Q: An aspartate lends its negative charge to a site rich in serine and threonine on a DUF306 domain-containing protein from Patiriisocius. That protein is our target, and the binder is a nanobody.

Target sequence: MKKLLLVTALISAVLMTGCNETKKVIETAGTVRLTGNYTVTQITGTPLQSKDMSLSFTALDKMVSGNSGCNTFSGNYSIDVLAISVGQLMATEAYCDEPVMNVERAFMKALKETGSFNIEDNVLSLYSKVDRSVLLKASRK

Starting binder: QVQLQESGGGLVQAGGSLRLSCAASGSTSGIESMGWYRQAPGKQREFVAISQGGTTNYAGSVKGRFTISRDNAKNTVYLQMNSLEPEDTAVYYCNVFNRPRFYWGQGTQVTVSA

Backbone model:
């Protein structure tokens, strides 16, 4: 009985280690695919202005950063298997005209609401963590 | 890693002028914005001015009196402060965005006497 319990515990530990390694591989692959520089092309529900907006992801330090039209911003992101979360963002505090500021607010809200992503044909899509609707699209540079 | 060194602070009478400088050193390729914030005693840090992508922006309280300028070859940002008022008394901080991070200087004291 003690020897059977030890064998069962060892098998369970090996299986748990295998699942953890697969999760790490999936997260690493997702992080690598995500990494790069993007031009924002769509924010759902908000007409874009004639200002360049950018979004960048780095792998080693898990940073998200960019330009929201008026301000630059930076923060951390995390990936848990296939889910992504954007943490607290720091941004510059310049003031632009209200249509540009409205787009900036929508951009920041889209990042905070993001729960998953996909990349297809060099287009990044960010999806809502609530209903999985498209929040934002960006083209890889 | 970016290091920031502010200079040019000091004591000045109301109506006077000062010019602040902030030099960035270290890994400075890719600096996208340089700017100034300030913190008066007992208050939160507030935005003053920023130079980004060839444009400038100012807080309403300093617009018309302060001018930000930038020497990209030297990775240096300047703040020309004219018509200083006692309310401008604060520690002035340089801020730099070098993607993916913001960097802050140690601050330089500006004191405007009545």
């Amino acid at each position: 009985m003690k020897k059977l319990l030890l064998v069962t515990a060892l098998i369970s530990a090996v299986l748990m280690t295998g699942c953890n390694e697969t999760k790490k591989v999936i997260e690493t692959a997702g992080t690598v695919r995500l990494t790069g520089n993007y031009t924002v092309t769509q924010i759902t529900g908000t007409p874009l202005q004639s200002k360049d907006m950018s979004l960048s992801f780095t792998a080693l330090d898990k940073m998200v950063s960019g330009n929201s039209g008026c301000n630059t911003f930076s923060g951390n992101y995390s990936i848990d298997v296939l889910a992504i979360s954007v943490g607290q963002l720091m941004a510059t505090e310049a003031y632009c005209d209200e249509p540009v500021m409205n787009v900036e607010r929508a951009f920041m809200k889209a990042l905070k609401e993001t729960g998953s992503f996909n990349i297809e044909d060099n287009v990044l899509s960010l999806y809502s963590k609530v209903d999985r609707s498209v929040l934002l699209k960006a083209s890889r540079k | 890693q970016v290091q920031l060194q502010e200079s040019g602070g000091g004591l000045v009478q109301a109506g006077g002028s000062l010019r602040l400088s902030c030099a960035a050193s270290g890994s400075t390729s890719g600096i996208e914005s340089m700017g100034w914030y300030r913190q008066a005693p007992g208050k939160q840090r507030e935005f003053v001015a920023i130079s980004q992508g060839g444009t400038t922006n100012y807080a309403g309280s300093v617009k018309g009196r302060f001018t930000i300028s930038r020497d990209n070859a030297k990775n240096t940002v300047y703040l020309q402060m004219n018509s200083l008022e006692p309310e401008d008394t604060a520690v002035y901080y340089c801020n730099v965005f070098n993607r993916p991070r913001f960097y802050w200087g140690q601050g330089t004291q500006v004191t405007v006497s009545a």

How should I read the results?

A: Every structure and outcome is computed, with effects inferred by comparing modelled interfaces, so nothing here is measured. Numbering runs sequentially along each chain, without an antibody scheme. Residues belong to the binder unless marked as the target's. Each candidate is made from, and compared with, the best design so far, called the current lead.

Q: The first candidate combines Ser33Thr, Phe97Leu and Phe102Thr. Ser33 in CDR1 grazes target Thr72. In CDR3, Phe97 rests on target Ser65 and Thr72, while Phe102 covers target Thr72 to Ser74 and Met90 to Thr92. Is binding predicted to drop?

A: Yes, sharply, and no reliable pose emerges. Losing both aromatic rings may strip away too much packing, though the substitutions cannot be judged separately here. The starting design remains the current lead.

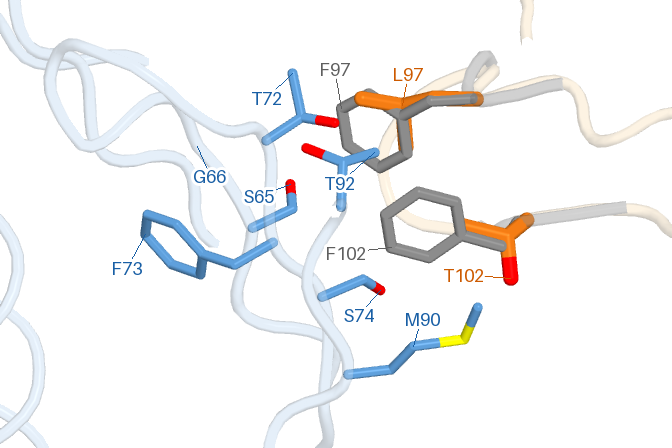
Phe102Thr and Phe97Leu are overlaid on the earlier pose near target Ser65, Thr72 and Met90, with old side chains gray, new ones orange and target residues blue. The close-ups each come from a single predicted structure, whose polar contacts are dashed; the description keeps to bonds found in a majority of the models.

Q: Pro100 in CDR3 lies against target Thr58 and Met63, and its backbone hydrogen-bonds to target Ser74. Is predicted binding worse or better with Pro100Ile?

A: Much worse, with no dependable placement on the target. Isoleucine is also hydrophobic, but it lacks the ring that restrains proline's backbone, which may hold the loop in shape for these contacts.

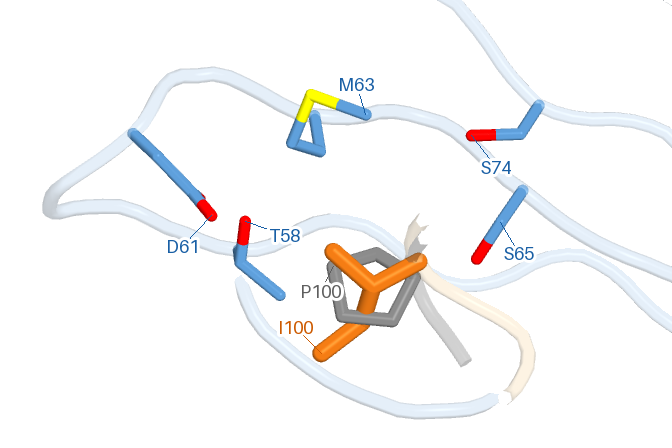
Pro100Ile is overlaid on the earlier pose beside target Thr58, Met63 and Ser74.

Q: Arg101 in CDR3 forms a salt bridge with target Asp61 and leans on target Met63. After Arg101His, together with Phe97Tyr over target Ser65 and Thr72, is the binder expected to attach better?

A: No, far less well, and its position becomes uncertain. Histidine is shorter than arginine and mostly uncharged, while tyrosine adds a hydroxyl that needs room and a partner. Either could be responsible.

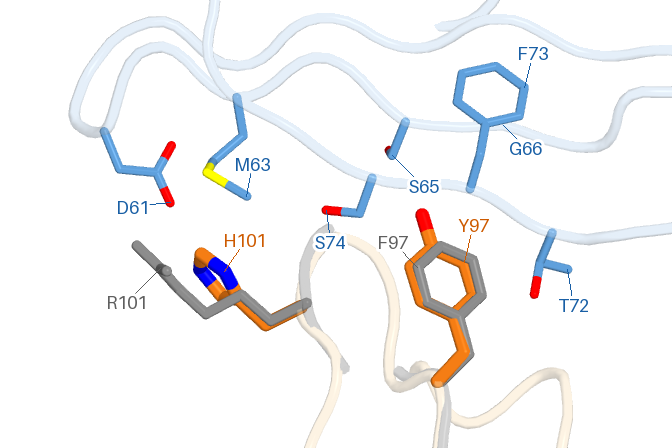
Phe97Tyr and Arg101His are overlaid on the earlier pose near target Asp61, Met63, Ser65 and Thr72.

Q: Asn95, at the base of CDR3, brushes target Met90 and Thr92. Relative to the current lead, is Asn95Leu plus Phe97Ser, again at the ring on target Ser65 and Thr72, a tighter or looser predicted binder?

A: Far looser, without a convincing pose. Serine would leave most of the ring's space empty, although the leucine may contribute too.

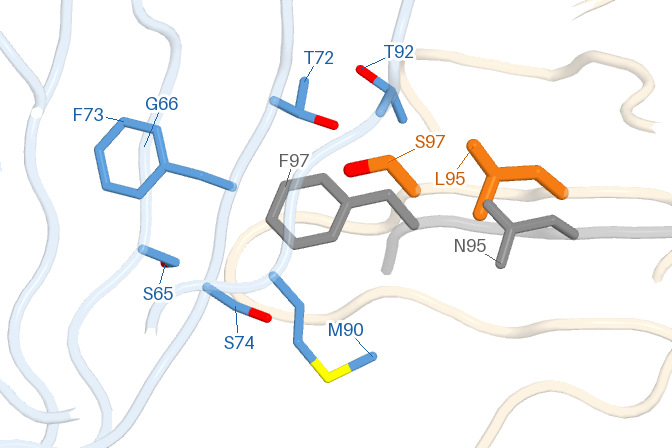
Phe97Ser and Asn95Leu are shown with target Ser65, Thr72, Met90 and Thr92.

Q: Assume Phe102Thr is introduced alone, replacing the ring that spans target Thr72 to Ser74 and Met90 to Thr92. Is binding predicted to drop?

A: Yes, steeply, and the complex is no longer confidently modelled. This substitution is therefore damaging by itself. Threonine is probably too small to bridge those stretches of the target.

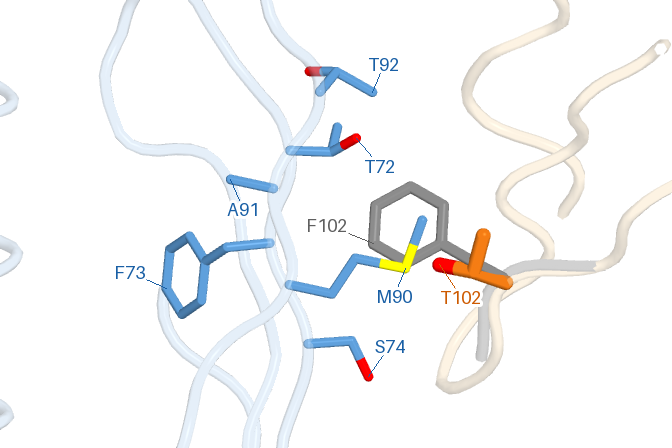
Phe102Thr is overlaid on the earlier pose among target Thr72, Phe73, Ser74 and Met90.

Q: Thr28 in CDR1 has no lasting contact. Arg99 in CDR3 hydrogen-bonds to target Ser54 and Ser56 and lies along target Ser65 and Gly66, while Pro100 meets target Thr58, Met63 and Ser74. Is predicted binding worse or better with Thr28Ile, Arg99Gly and Pro100Gly?

A: Much worse, with no trustworthy pose. Adjacent glycines remove side-chain contacts and probably make the loop floppy, but no single substitution can be blamed.

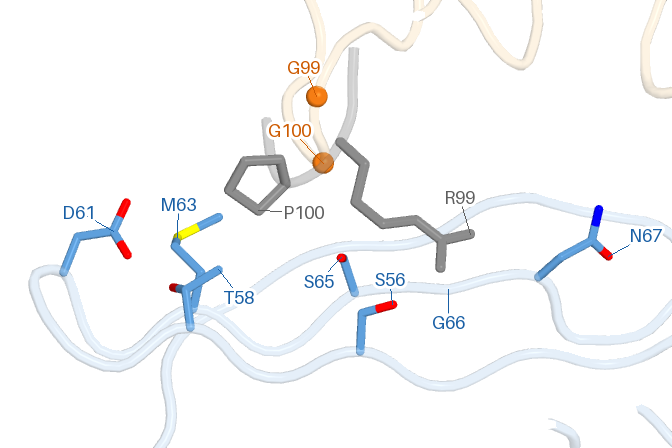
Pro100Gly and Arg99Gly are shown with target Ser56, Thr58, Met63 and Ser65.

Q: Glu32 in CDR1 only skims target Thr72, and Gln52 in CDR2 hydrogen-bonds to the backbone of target Cys70. After Glu32Gln and Gln52Ser, is the binder expected to attach better?

A: No, far less well, and it finds no clear placement. Serine may be too short to reach that backbone, with nothing else supplying the bond. The paired substitution leaves this uncertain.

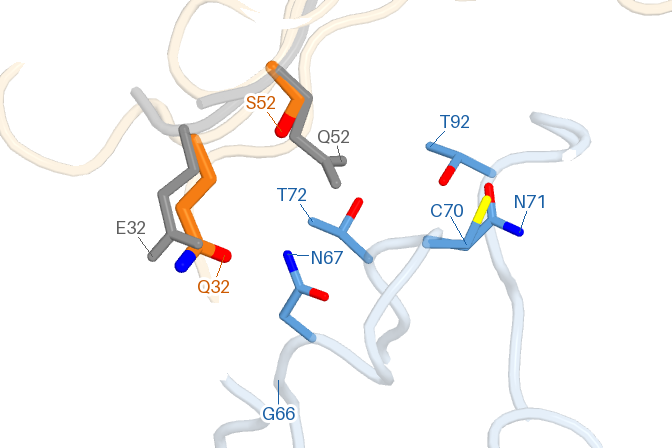
Gln52Ser and Glu32Gln are overlaid on the earlier pose near target Cys70, Asn71 and Thr72.

Q: Asn57 in CDR2 touches target Ala94 and hydrogen-bonds to the backbone of target Tyr95. Ser33 and Phe97 both meet target Thr72, the serine only lightly. Is a candidate with Ser33Arg, Asn57Gln and Phe97Leu predicted to be tighter or looser?

A: Far looser, and its pose is unreliable. Arginine could crowd the interface, glutamine could misplace the hydrogen bond, and leucine lacks the flat ring. Their effects cannot be separated.

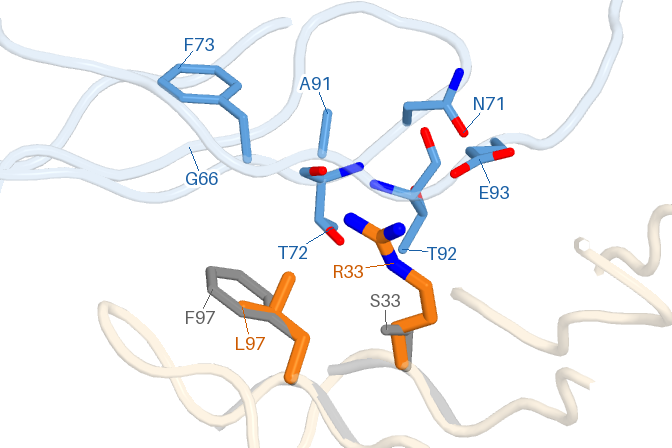
Phe97Leu and Ser33Arg are overlaid on the earlier pose near target Asn71, Thr72 and Thr92.

Q: Assume Phe97Glu alone replaces the ring on target Ser65 and Thr72. Is binding predicted to drop?

A: Yes, heavily, leaving no credible pose. Although those target residues are polar, they seem to serve here as a packing surface. Glutamate would lose the ring's contact and bring a charge that is costly to bury.

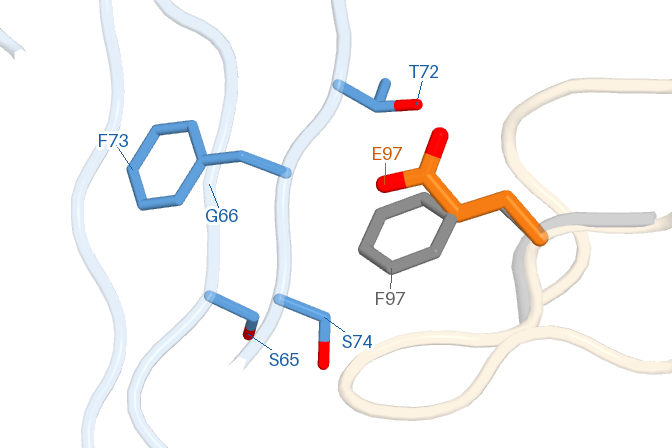
Phe97Glu is overlaid on the earlier pose beside target Ser65, Gly66 and Thr72.

Q: In CDR2, Ile50 rests on target Thr92 and Gln52 bonds to the backbone of target Cys70. Glu32 skims target Thr72. Is predicted binding worse or better with Glu32Gln, Ile50Lys and Gln52Asp?

A: Better, and this becomes the current lead. Lys50 takes over the bond to target Cys70 while lying against target Thr92 and Ala94. Asp52 hydrogen-bonds to target Thr72, and Gln32 has no persistent contact. Framework Tyr37 gains a bond to the backbone of target Glu93, while Arg99 trades target Ser54 and Ser56 for target Asn37.

Lysine plausibly suits this spot because its carbon chain packs while its tip donates hydrogen bonds. Still, the gain belongs to the substitutions as a group.

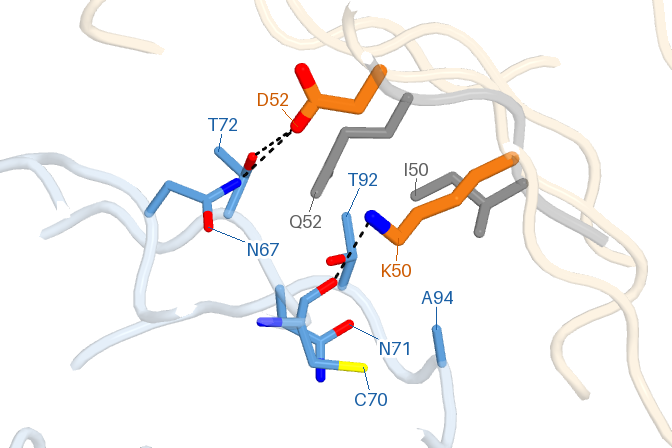
Ile50Lys and Gln52Asp are shown with target Cys70, Thr72, Thr92 and Ala94.

Q: Arg99 now bonds to target Asn37, and Thr28 still has no stable contact. After Thr28Ile and Arg99Asn, is the binder expected to attach better?

A: Yes, and both substitutions are carried forward. Asn99 hydrogen-bonds to target Ser65, Ile28 makes no regular contact, and Asp52 loses its bond to target Thr72. A shorter polar side chain may be easier to hold in place at position 99, but the contacts do not clearly explain the gain.

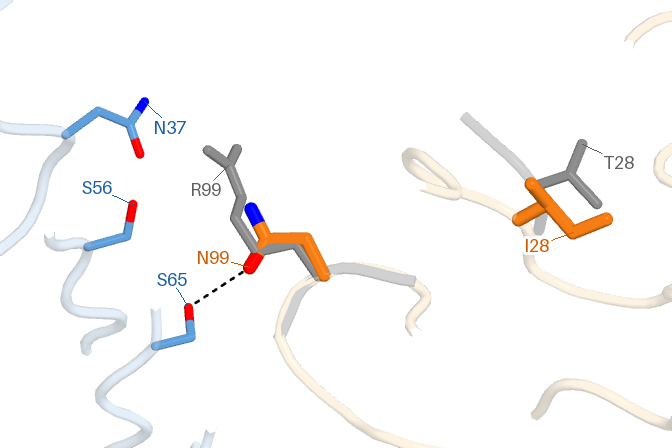
Arg99Asn and Thr28Ile are shown with target Asn37, Ser56 and Ser65.

Q: Phe97 now sits against target Ser65, Thr72 and Ser74. Relative to the current lead, is Phe97Ile a tighter or looser predicted binder?

A: Far looser, with no settled pose. Hydrophobicity alone appears insufficient, since branched isoleucine probably cannot lie across these strands as a flat ring does.

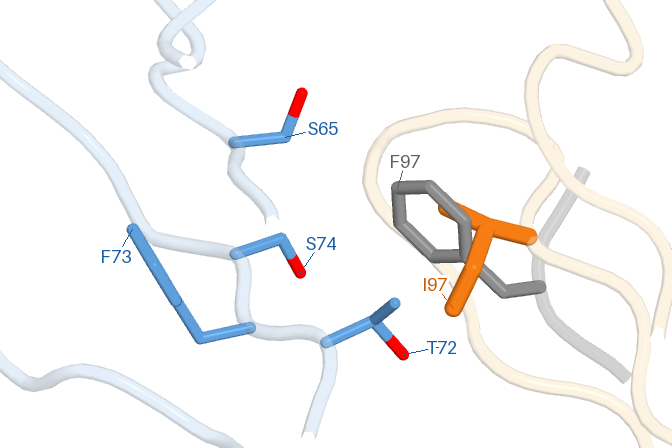
Phe97Ile is shown with target Ser65, Thr72, Phe73 and Ser74.

Q: Assume Ser33Asn, Phe97Tyr and Phe102Tyr are introduced. Ser33 lightly touches target Thr72 and Thr92, and the phenylalanines share target Thr72 and Ser74, with Phe102 extending to target Met90. Is binding predicted to drop?

A: Yes, greatly, and the placement becomes doubtful. Both rings survive, so the added hydroxyls may lack room or partners, though the larger residue at position 33 could also interfere.

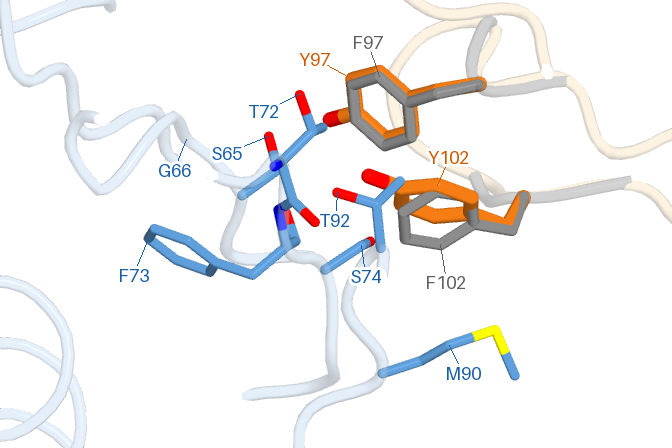
Phe102Tyr and Phe97Tyr are overlaid on the earlier pose near target Ser65, Thr72, Ser74 and Met90.

Q: In the current lead, Asn57 just packs against target Ala94. Is predicted binding worse or better with Asn57Tyr?

A: Better, making this the current lead. Tyr57 lies against target Cys70, Ala94 and Cys96, so the larger ring probably covers loop surface that asparagine leaves bare. Lys50 also gains hydrogen bonds to target Asn71 and Thr92, and Asp52 recovers its bond to target Thr72, suggesting that CDR2 seats more snugly.

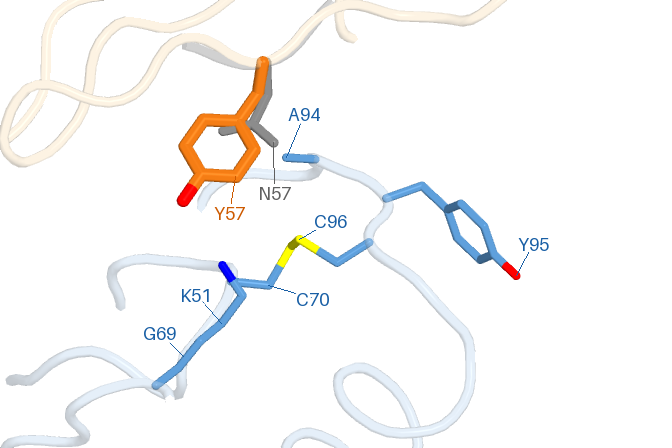
Asn57Tyr is shown with target Cys70, Ala94, Tyr95 and Cys96.

Q: Arg101 still pairs with target Asp61 and rests on target Met63. After Arg101Tyr, is the binder expected to attach better?

A: No, far less well. Tyr101 holds no consistent contact, and neighbouring Pro100 comes away from target Thr58. The salt bridge probably pins down this end of CDR3, which a neutral ring cannot do in the same way. That would fit the earlier histidine candidate too.

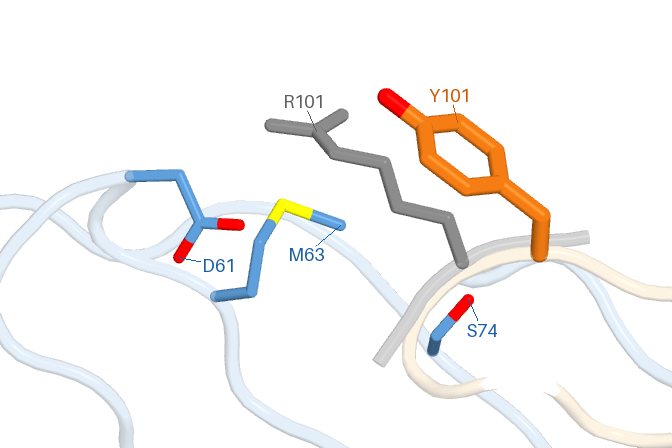
Arg101Tyr is shown with target Asp61, Met63 and Ser74.

Q: Phe102 continues to span target Thr72 to Ser74 and Met90 to Thr92. Is Phe102Trp predicted to be tighter or looser than the current lead?

A: Far looser, with no reliable docking position. Tryptophan may be too bulky. Since the smaller threonine also fares badly, this patch seems to need phenylalanine's particular size and shape.

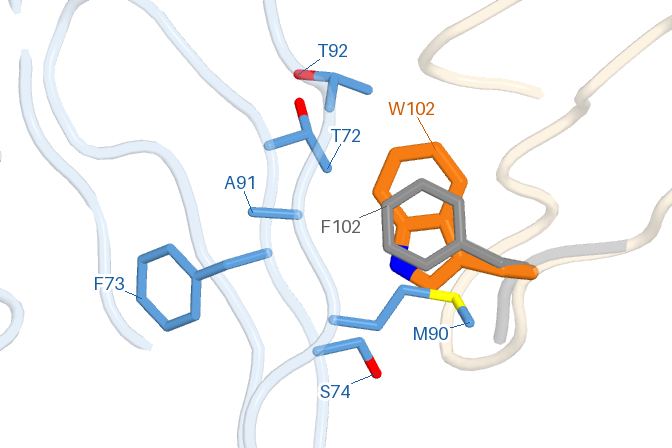
Phe102Trp is overlaid on the earlier pose among target Thr72, Ser74, Met90 and Thr92.

Q: Lys50 hydrogen-bonds to target Asn71, Thr92 and the Cys70 backbone, and packs against target Thr92 and Ala94. Assume Lys50Ile restores the original residue. Is binding predicted to drop?

A: Yes, severely, and no confident complex remains. Isoleucine's side chain cannot make those hydrogen bonds. The starting design accommodates it, but there Gln52 supplies the bond to target Cys70. With Asp52 in its place, the binder seems to depend on lysine, which may also offset the aspartate's charge.

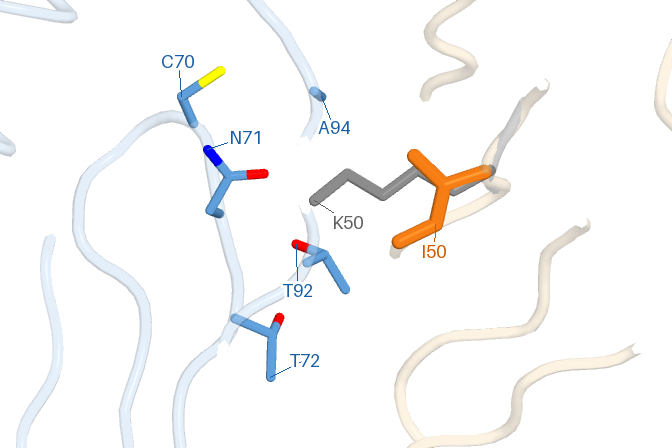
Lys50Ile is overlaid on the earlier pose near target Cys70, Asn71, Thr92 and Ala94.

Q: Which design is best overall?

A: The one carrying Thr28Ile, Glu32Gln, Ile50Lys, Gln52Asp, Asn57Tyr and Arg99Asn. It is predicted to bind far better than the start, with a confidently modelled interface.

Final binder: QVQLQESGGGLVQAGGSLRLSCAASGSISGIQSMGWYRQAPGKQREFVAKSDGGTTYYAGSVKGRFTISRDNAKNTVYLQMNSLEPEDTAVYYCNVFNNPRFYWGQGTQVTVSA

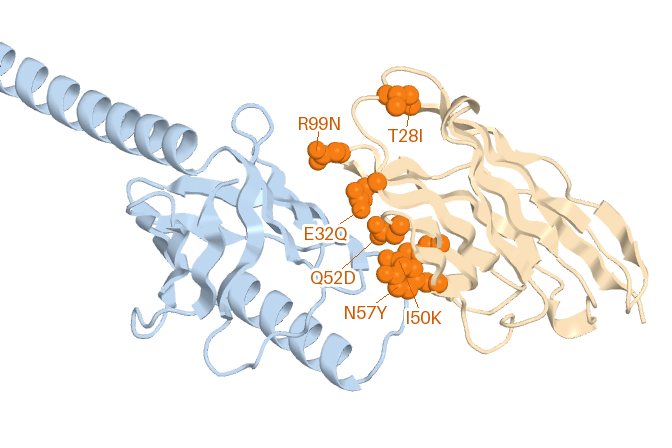
The whole final complex shows the target in pale blue and the binder in pale orange, with side chains that differ from the start as orange spheres.

Q: What does this target want from a binder?

A: The predictions favor a closely fitted CDR3. Phe97 and Phe102 lay plain aromatic rings around target Thr72 and Ser74, rigid Pro100 meets target Thr58 and Met63, and Arg101 offers a long, positive side chain to target Asp61.

In CDR2, they favor a hydrogen-bond donor that reaches the backbone of target Cys70, here Lys50 alongside Asp52, and an aromatic Tyr57 against target Cys70, Ala94 and Cys96. Framework Tyr37 and Phe47 support the interface at target Glu93. Positions 28, 32 and 99 accept change, though their individual benefits are unproven.

The predictions argue against shrinking or enlarging Phe102, putting a branched or acidic residue at 97, replacing Pro100, neutralizing Arg101, or removing Lys50 once Asp52 is present. Tyrosine at 97 or 102 also looks risky, although it appears only alongside other substitutions.